User: The target is a PAZ domain-containing protein from the nematode Caenorhabditis remanei, possibly only one domain of it. PAZ domains are best known for holding the 3' ends of small RNAs. The binder is a nanobody of 118 residues, and residues are counted straight along each chain.
Target sequence: MTTAQLNFQLRNKRPVYLEFLHRNESGIIQFTDDWTIDRTLLYQGRRVTVQQYFEDRYGFFLEFPRTRMIYFLGNSGSTYPQESIICEWY
Starting nanobody: QVQLVESGGGLVQAGGSLRLSCVVSGSISNILSLGWYRQAPGKQRELVAAILGSGSTEYVDSVKGRFTISKDNAKKTVYLQMNSLKPEDTADYFCNLREYSGRPINVWGQGTQVTVSS

Folding the sequences together gives this model.
């Protein structure tokens, strides 16, 4: 399933909420073509994986790094691992 | 406090099917993921299947095409449909809920035994 097909399925989903990064964001999520396991960033002068970053910066162990990174619709400049997304349980 | 109660385990012949259920009760709030893990004697607990907050499902390779995780939000129940069972699937199966309350917290059920005979 392509990213476009996945994002089309999400267009009518309820908004989700992101709290623990000192951000109050909610909205419709969108999948990227970036996989969490492969994504890296510069942190304190070193290139680290997103998984290493979450453990070192937030004490947050990512258990599903083989998932796509996501962003909130209308704000594609910031991406997050799917495990950082809080959703409602009905 | 959240509690998880598994059911549906038992003895089944190879090639058979079982459906596991996990009823979630208590104060349910910020769910990050729901899943099933298993542990065979002398082995470490391993992921079997999970549902993420995005709605995405994840499976360990050895069960893909045979097992299906699902949930019923109204019944607050998570299911694992297990088809084409093999002796290698013999284990204690544990329901898992990851909750966010300032940090990720794992909540575990007591487990339900699945034994697959050859």
């Amino acid at each position: 399933m392509t990213t476009a097909q996945l994002n089309f399925q999400l267009r009518n989903k309820r908004p989700v909420y992101l709290e623990f990064l000192h951000r109050n964001e909610s909205g419709i999520i969108q999948f990227t073509d970036d996989w969490t396991i492969d994504r890296t960033l510069l942190y304190q002068g070193r290139r680290v994986t997103v998984q290493q970053y979450f453990e070192d910066r937030y004490g947050f162990f990512l258990e599903f790094p083989r998932t796509r990174m996501i962003y909130f619709l209308g704000n594609s400049g910031s991406t997050y691992p799917q495990e950082s997304i809080i959703c409602e349980w009905y | 406090q959240v509690q998880l109660v598994e059911s549906g385990g038992g003895l089944v012949q190879a090639g058979g099917s079982l459906r596991l259920s996990c009823v979630v009760s208590g104060s349910i709030s910020n769910i990050l993921s729901l899943g099933w893990y298993r542990q065979a004697p002398g082995k470490q607990r391993e992921l079997v299947a999970a549902i993420l907050g995005s709605g995405s499902t994840e499976y360990v390779d050895s069960v893909k095409g045979r097992f299906t995780i699902s949930k019923d939000n109204a019944k607050k129940t998570v299911y694992l449909q297990m088809n084409s069972l093999k002796p290698e699937d013999t284990a204690d199966y544990f329901c898992n809920l990851r909750e966010y309350s300032g940090r990720p917290i794992n909540v575990w059920g007591q487990g339900t035994q699945v034994t697959v005979s050859s």
What does the site look like, and how does this parent sit on it?

Advisor: Both the structures and the changes in binding discussed here are a computational model's predictions; nobody has observed them. The site is greasy and aromatic, with acidic patches. Target strands supply Ile29 and Phe31, a helix supplies Gln82 and Glu83, and loops supply Phe20, Phe60, Phe61, Glu63, Phe64 and the stretch from Ile85 to Tyr90.

In the parent, the binder's first loop (CDR1) lies along target Trp89, with Ile31 pairing backbone to backbone with Cys87. In the second loop (CDR2), Leu52 rests on Phe64, while Ser54 and Ser56 hydrogen-bond to Gln82. In the third (CDR3), Arg98 forms salt bridges with Glu63 and Glu83, Tyr100 meets Phe20, and Pro104 meets Phe60.

User: Take CDR2 first. What happens with three mutations together: tyrosine in place of Leu52, glycine in place of Ser54 and tyrosine in place of Ser56?

Advisor: This design is predicted to be very harmful, and the parent stays. Leu52 touches Phe64 in the parent, and the two serines hold Gln82. The model no longer places the altered loop reliably, so there are no new contacts to compare. Two bulky tyrosines may crowd a place that held smaller side chains, but the three mutations can't be separated.

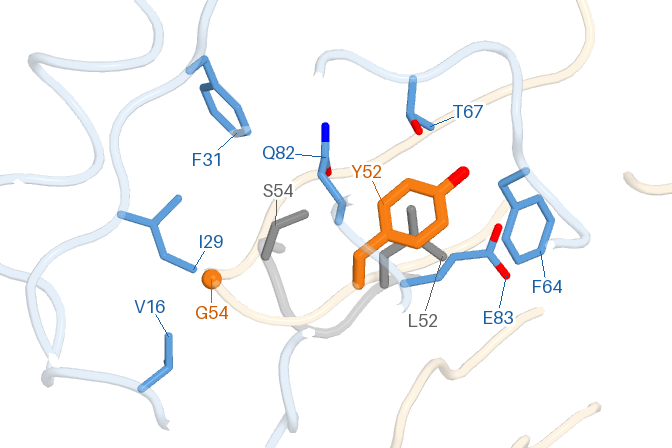
Tyrosine at binder position 52 and glycine at 54, near target Phe64 and Gln82; the old side chains are gray, the new ones orange and the target's residues blue. In every panel, a dashed line is a polar contact in that particular model; the text counts only contacts that most of the models share.

User: In CDR3, what does tryptophan in place of Tyr100 do?

Advisor: It is predicted to be harmless, with no clear gain, so the parent is kept. Tyr100 rests on target Phe20. Trp100 still does, and also reaches Phe60 and Ile86. One large aromatic replaces another in a greasy pocket, which probably explains why it is tolerated. The extra contacts bring no predicted benefit.

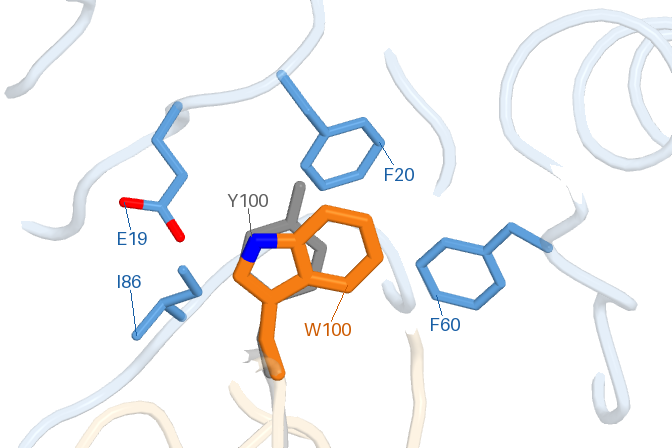
Tryptophan in place of binder Tyr100, with target Phe20, Phe60 and Ile86.

User: And threonine in place of Ile28, at the start of CDR1?

Advisor: The modelled interface holds about level, and the mutation isn't adopted. Ile28 lies against target Trp89, whereas the smaller, more polar Thr28 only grazes it. That contact seems to contribute little, perhaps because other binder residues also cover Trp89.

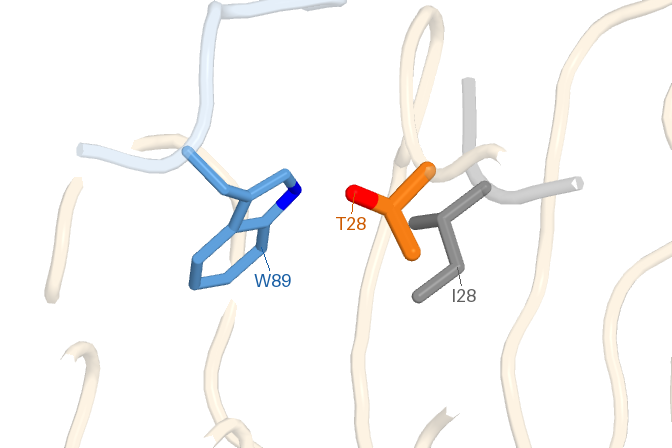
Threonine in place of binder Ile28, beside target Trp89.

User: Back to CDR2: what about asparagine in place of Ser54?

Advisor: The modelled interface deteriorates, so Ser54 remains in the parent. Asn54 keeps the hydrogen bond to target Gln82 and gains a contact with Ile29, but Glu58 of the binder loses its contact with Phe64. Asparagine's polar amide may be poorly suited to a greasy neighbour like Ile29.

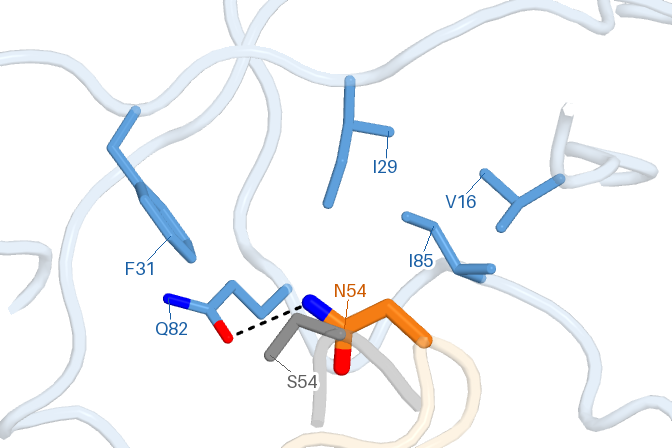
Asparagine in place of binder Ser54, near target Ile29 and Gln82.

User: What if arginine replaces Ile28, methionine replaces Arg98 and valine replaces Pro104, all at once?

Advisor: This design is predicted to be very harmful and is dropped. In the parent, Arg98 bridges target Glu63 and Glu83 and hydrogen-bonds to the backbone of Phe61, while Pro104 touches Phe60. None of the three new residues is placed with confidence. Methionine has no charge to offer two acidic residues, which is a likely part of the problem, though the trio can't be untangled.

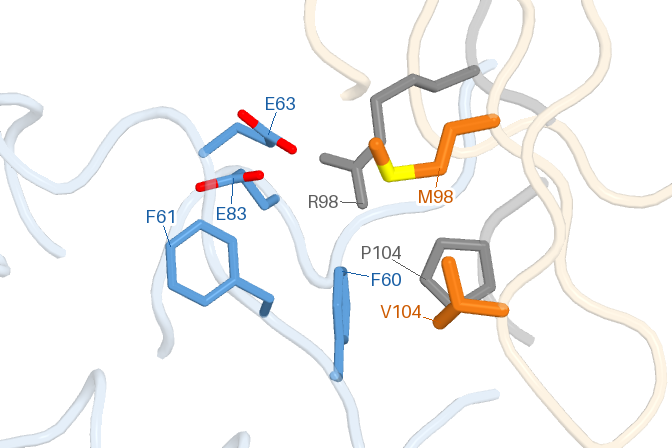
Methionine in place of binder Arg98 and valine in place of Pro104, near target Phe60, Glu63 and Glu83.

User: Next, a CDR1 set: proline in place of Ser29, threonine in place of Ser33 and aspartate in place of Leu34.

Advisor: Together they are predicted to be harmless, but they aren't carried forward. Position 29 has no steady contact before or after, and position 33 just grazes Phe64 either way. The visible loss is at 34, where Leu34 touches target Trp89 and Asp34 touches nothing steadily. Lys76 of the binder lets go of Trp89 too. The contacts alone don't explain why these losses cost so little.

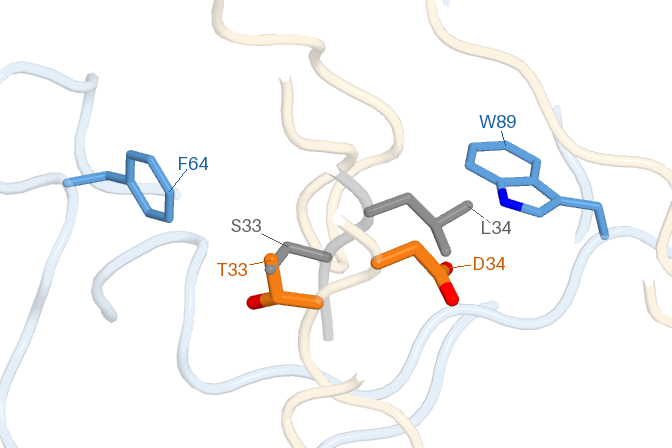
Threonine in place of binder Ser33 and aspartate in place of Leu34, with target Phe64 and Trp89.

User: And serine in place of Asn30?

Advisor: No real change is predicted, and the parent keeps Asn30. Both residues rest on target Ile86. Both are also small and polar, so the swap probably asks little of the surface.

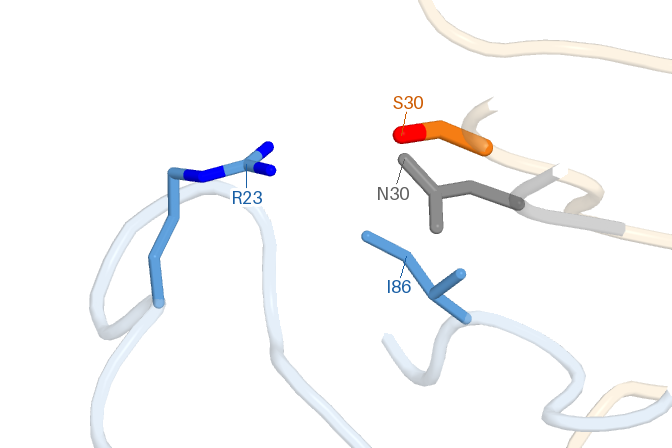
Serine in place of binder Asn30, near target Ile86.

User: Position 54 again, now with threonine in place of Ser54?

Advisor: Here the modelled interface improves, and the design becomes the new parent. Ser54 touches and hydrogen-bonds to target Gln82. Thr54 does the same and adds contacts with Ile29, Phe31 and Ile85. Threonine carries both a hydroxyl and a methyl group, so it can plausibly serve the polar glutamine and the greasy residues around it together.

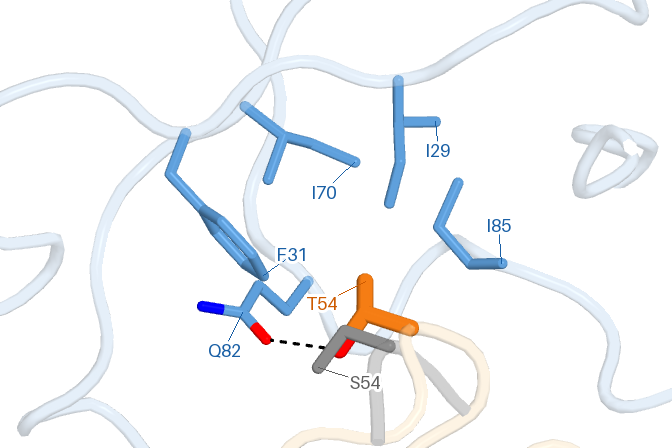
Threonine in place of binder Ser54, among target Ile29, Phe31, Gln82 and Ile85.

User: On that parent, what does phenylalanine in place of Ile31 do?

Advisor: It is predicted to make no clear difference, so Ile31 stays for now. The backbone pairing with target Cys87 and the contact with Trp89 both survive. Nearby, Leu32 and Tyr100 of the binder pick up Ile86. One greasy side chain replaces another, which fits the tolerance seen here.

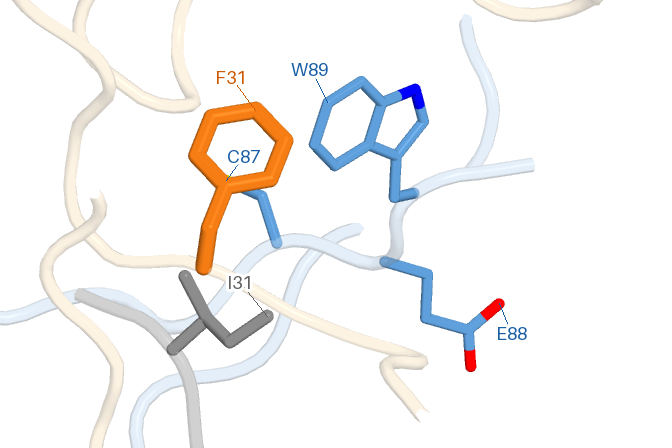
Phenylalanine in place of binder Ile31, near target Cys87 and Trp89.

User: Then methionine in place of Ile28, methionine in place of Leu52 and tyrosine in place of Asn106?

Advisor: This design comes out level with the parent and isn't adopted. Met28 sits more firmly on target Trp89 than Ile28 does. Met52 keeps Phe64 but exchanges Gln82 for Thr67 and Glu83. Tyr106 gains a hydrogen bond to Glu63, which Asn106 only brushes. Meanwhile Asn30 loses Ile86 and Glu58 loses Thr67. The gains and losses may offset one another.

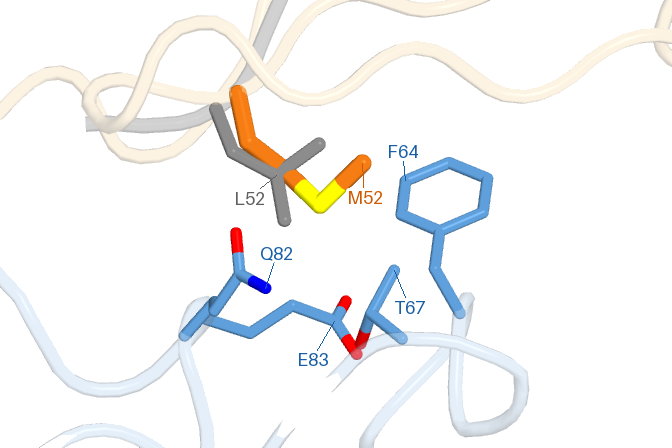
Methionine in place of binder Leu52, near target Phe64, Gln82 and Glu83.

User: Now histidine in place of Ile28, histidine in place of Ser29 and glutamine in place of Gly53?

Advisor: The modelled interface improves, and all three mutations enter the parent. His28 hydrogen-bonds to target Trp89, which Ile28 only grazed, and His29 pairs through its backbone with Glu88. Gly53 has no side chain to offer, whereas the side chain of Gln53 hydrogen-bonds to the backbone of Cys87, Glu88 and Tyr90. Glutamine's long polar side chain suits exposed backbone, though the gain belongs to the set and can't be credited to one member.

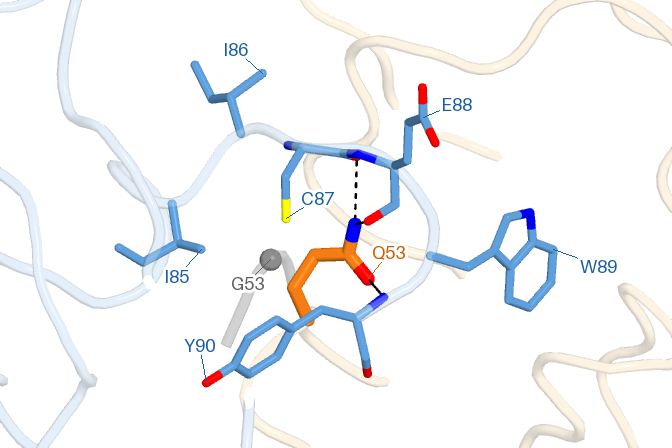
Glutamine in place of binder Gly53, along target Cys87, Glu88 and Tyr90.

User: With that parent, what about aspartate in place of Gln53, serine in place of Thr54 and aspartate in place of Glu58?

Advisor: The combination is predicted to be very harmful, and the parent stands. Asp53 touches Cys87 but loses every hydrogen bond Gln53 made to the target's backbone. Ser54 keeps Gln82 and Phe31 but gives up Ile29. Asp58 gains a salt bridge with Arg66, which doesn't rescue the design. The shorter side chains may reach less of the surface, but which mutation does most harm is unknown.

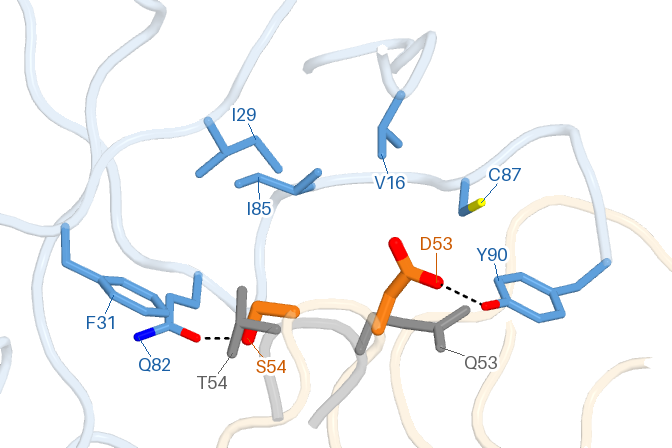
Aspartate in place of binder Gln53 and serine in place of Thr54, near target Ile29, Phe31, Gln82 and Cys87.

User: And aspartate alone in place of Ser56?

Advisor: The modelled interface deteriorates, so Ser56 is retained. Asp56 still hydrogen-bonds to target Gln82 and even touches Phe31. Elsewhere, His29 loses its pairing with Glu88 and Arg98 loses its salt bridge with Glu63. A negative charge may simply suit this spot less well than serine's small neutral side chain.

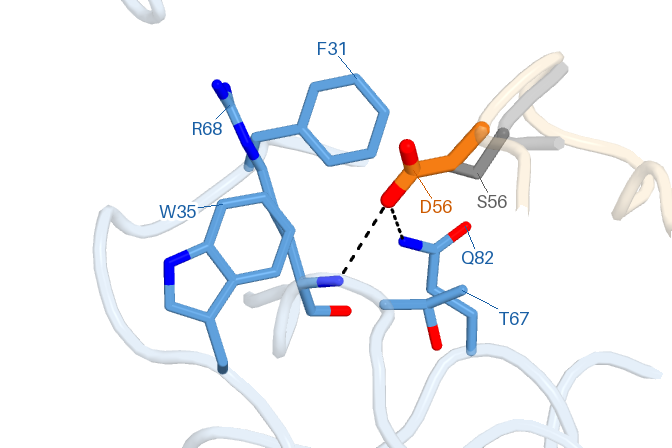
Aspartate in place of binder Ser56, near target Phe31 and Gln82.

User: What if phenylalanine replaces Ile31 while arginine replaces Ser56 and aspartate replaces Glu58?

Advisor: This design is predicted to be very harmful and goes no further. Phe31 keeps its partners, Cys87 and Trp89 of the target. Arg56, however, only brushes Gln82, where Ser56 hydrogen-bonds, and Asp58 keeps Phe64 but loses Arg66. Arginine's bulk and charge may fit poorly at 56, but the grouping doesn't prove it.

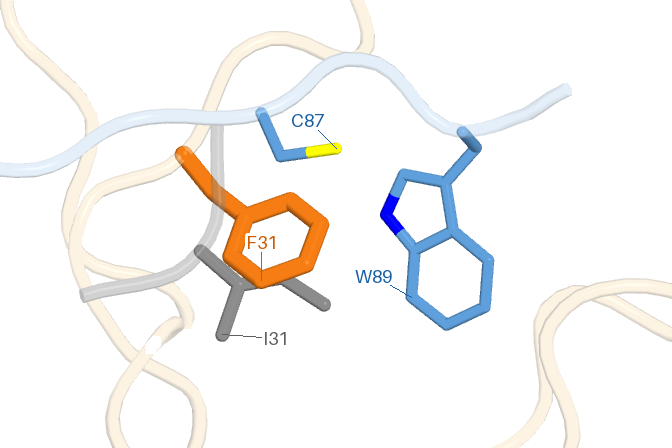
Phenylalanine in place of binder Ile31, with target Cys87 and Trp89, in the design that also alters positions 56 and 58.

User: And phenylalanine in place of Ile31 by itself, on this same parent?

Advisor: On its own it is predicted to be helpful, and it joins the parent. The direct contacts are unchanged: backbone pairing with target Cys87, and Trp89 alongside. Asn30 next door now touches Cys87 and hydrogen-bonds to the backbone of Glu88, while His29 gives up its own pairing there. An aromatic ring is a natural neighbour for Trp89. The same mutation was neutral before positions 28, 29 and 53 changed, so its value seems to depend on its surroundings.

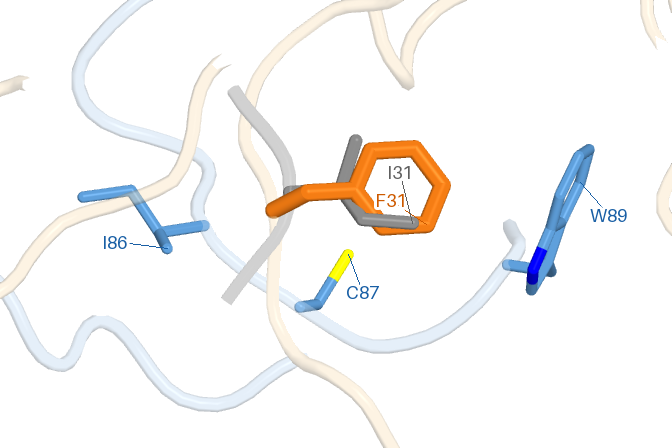
Phenylalanine in place of binder Ile31, near target Ile86, Cys87 and Trp89.

User: What does lysine do in place of Phe31?

Advisor: It is predicted to be very harmful, and Phe31 stays. Lys31 merely grazes the target from Ile85 to Glu88, losing the backbone pairing with Cys87 and the contact with Trp89. Asn30 also loses its new contacts, and Gln53 its bond to Tyr90. A charged, flexible chain is probably a poor substitute for a greasy one here.

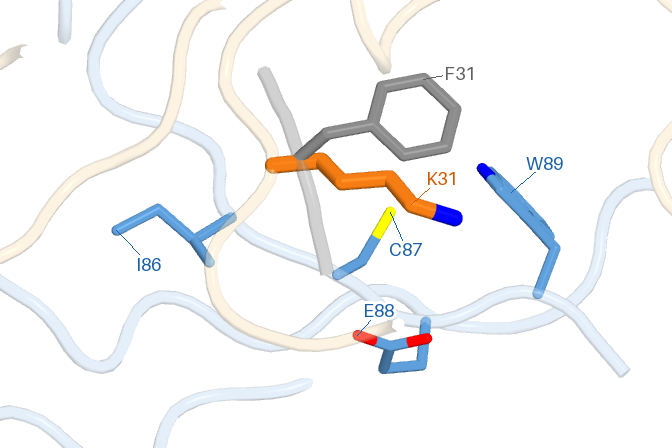
Lysine in place of binder Phe31, near target Cys87, Glu88 and Trp89.

User: And valine in place of Thr54, valine in place of Glu58 and tyrosine in place of Pro104?

Advisor: Together these are predicted to be very harmful, and none is kept. Val54 touches Ile29, Phe31, Gln82 and Ile85, and its backbone hydrogen-bonds to Lys13, but the bond from Thr54 to Gln82 is gone. Val58 still meets Phe64, and Tyr104 still meets Phe60. Valine has no hydroxyl to satisfy Gln82, a plausible contributor, though the blame can't be assigned within the set.

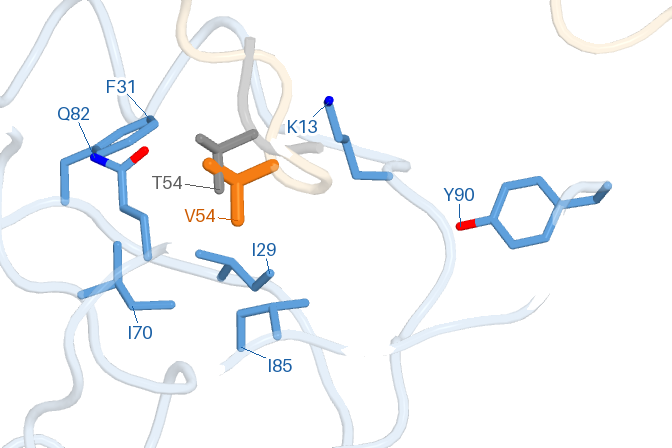
Valine in place of binder Thr54, near target Lys13, Ile29, Phe31 and Gln82.

User: Finally for CDR2, histidine in place of Glu58?

Advisor: It is predicted to be harmless but no better, so Glu58 remains. Both residues rest on target Phe64. That contact doesn't appear to need glutamate's negative charge.

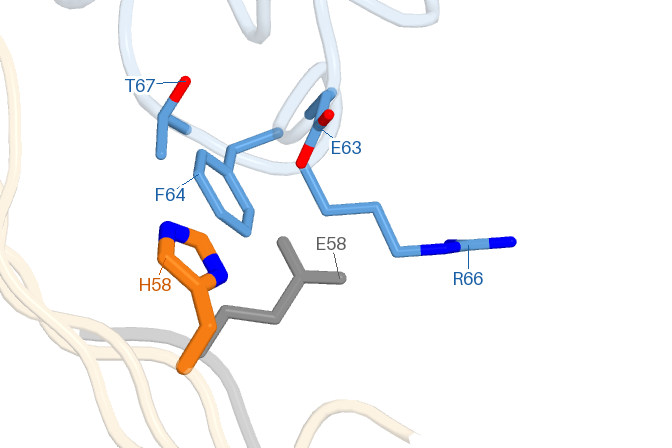
Histidine in place of binder Glu58, near target Phe64 and Arg66.

User: Which design ends up best, and what does it teach about this target?

Advisor: The best is the parent carrying His28, His29, Phe31, Gln53 and Thr54, with a large predicted improvement over the start.
Final nanobody: QVQLVESGGGLVQAGGSLRLSCVVSGSHHNFLSLGWYRQAPGKQRELVAAILQTGSTEYVDSVKGRFTISKDNAKKTVYLQMNSLKPEDTADYFCNLREYSGRPINVWGQGTQVTVSS

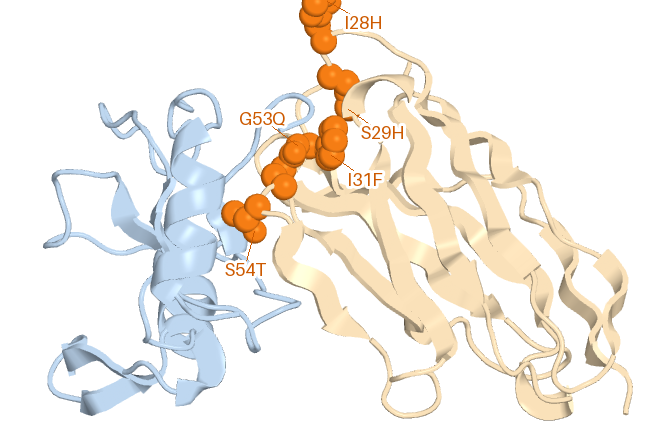
The whole final complex, with the target in pale blue, the binder in pale orange and the side chains that differ from the start as orange spheres.

The predictions favor a binder that combines greasy contacts with well-placed polar groups. At position 31, they favor a greasy side chain against Trp89, with phenylalanine best in the final setting and lysine strongly disfavored. At 54, they favor threonine, which serves Gln82 and its greasy neighbours; asparagine does worse, and glycine, serine and valine appear only in failing combinations once or after threonine is in place. At 56, small, neutral serine is the safest choice: aspartate alone is harmful, and tyrosine and arginine occur in harmful sets.

At 53, a long polar side chain such as glutamine can hold the target's backbone from Cys87 to Tyr90, although its benefit came alongside two histidines. Arg98 is worth keeping for the acidic Glu63 and Glu83, though its replacement was tested only in company. Position 100 wants a large aromatic, tyrosine or tryptophan, near Phe20. Leu52 and Pro104 give greasy contact with Phe64 and Phe60, and no replacement tried at either improves the prediction.

Positions 28, 30 and 58 look more forgiving, since single swaps there change little. The wider caution is that new contacts don't guarantee a better prediction, and a mutation's value can shift with its neighbours.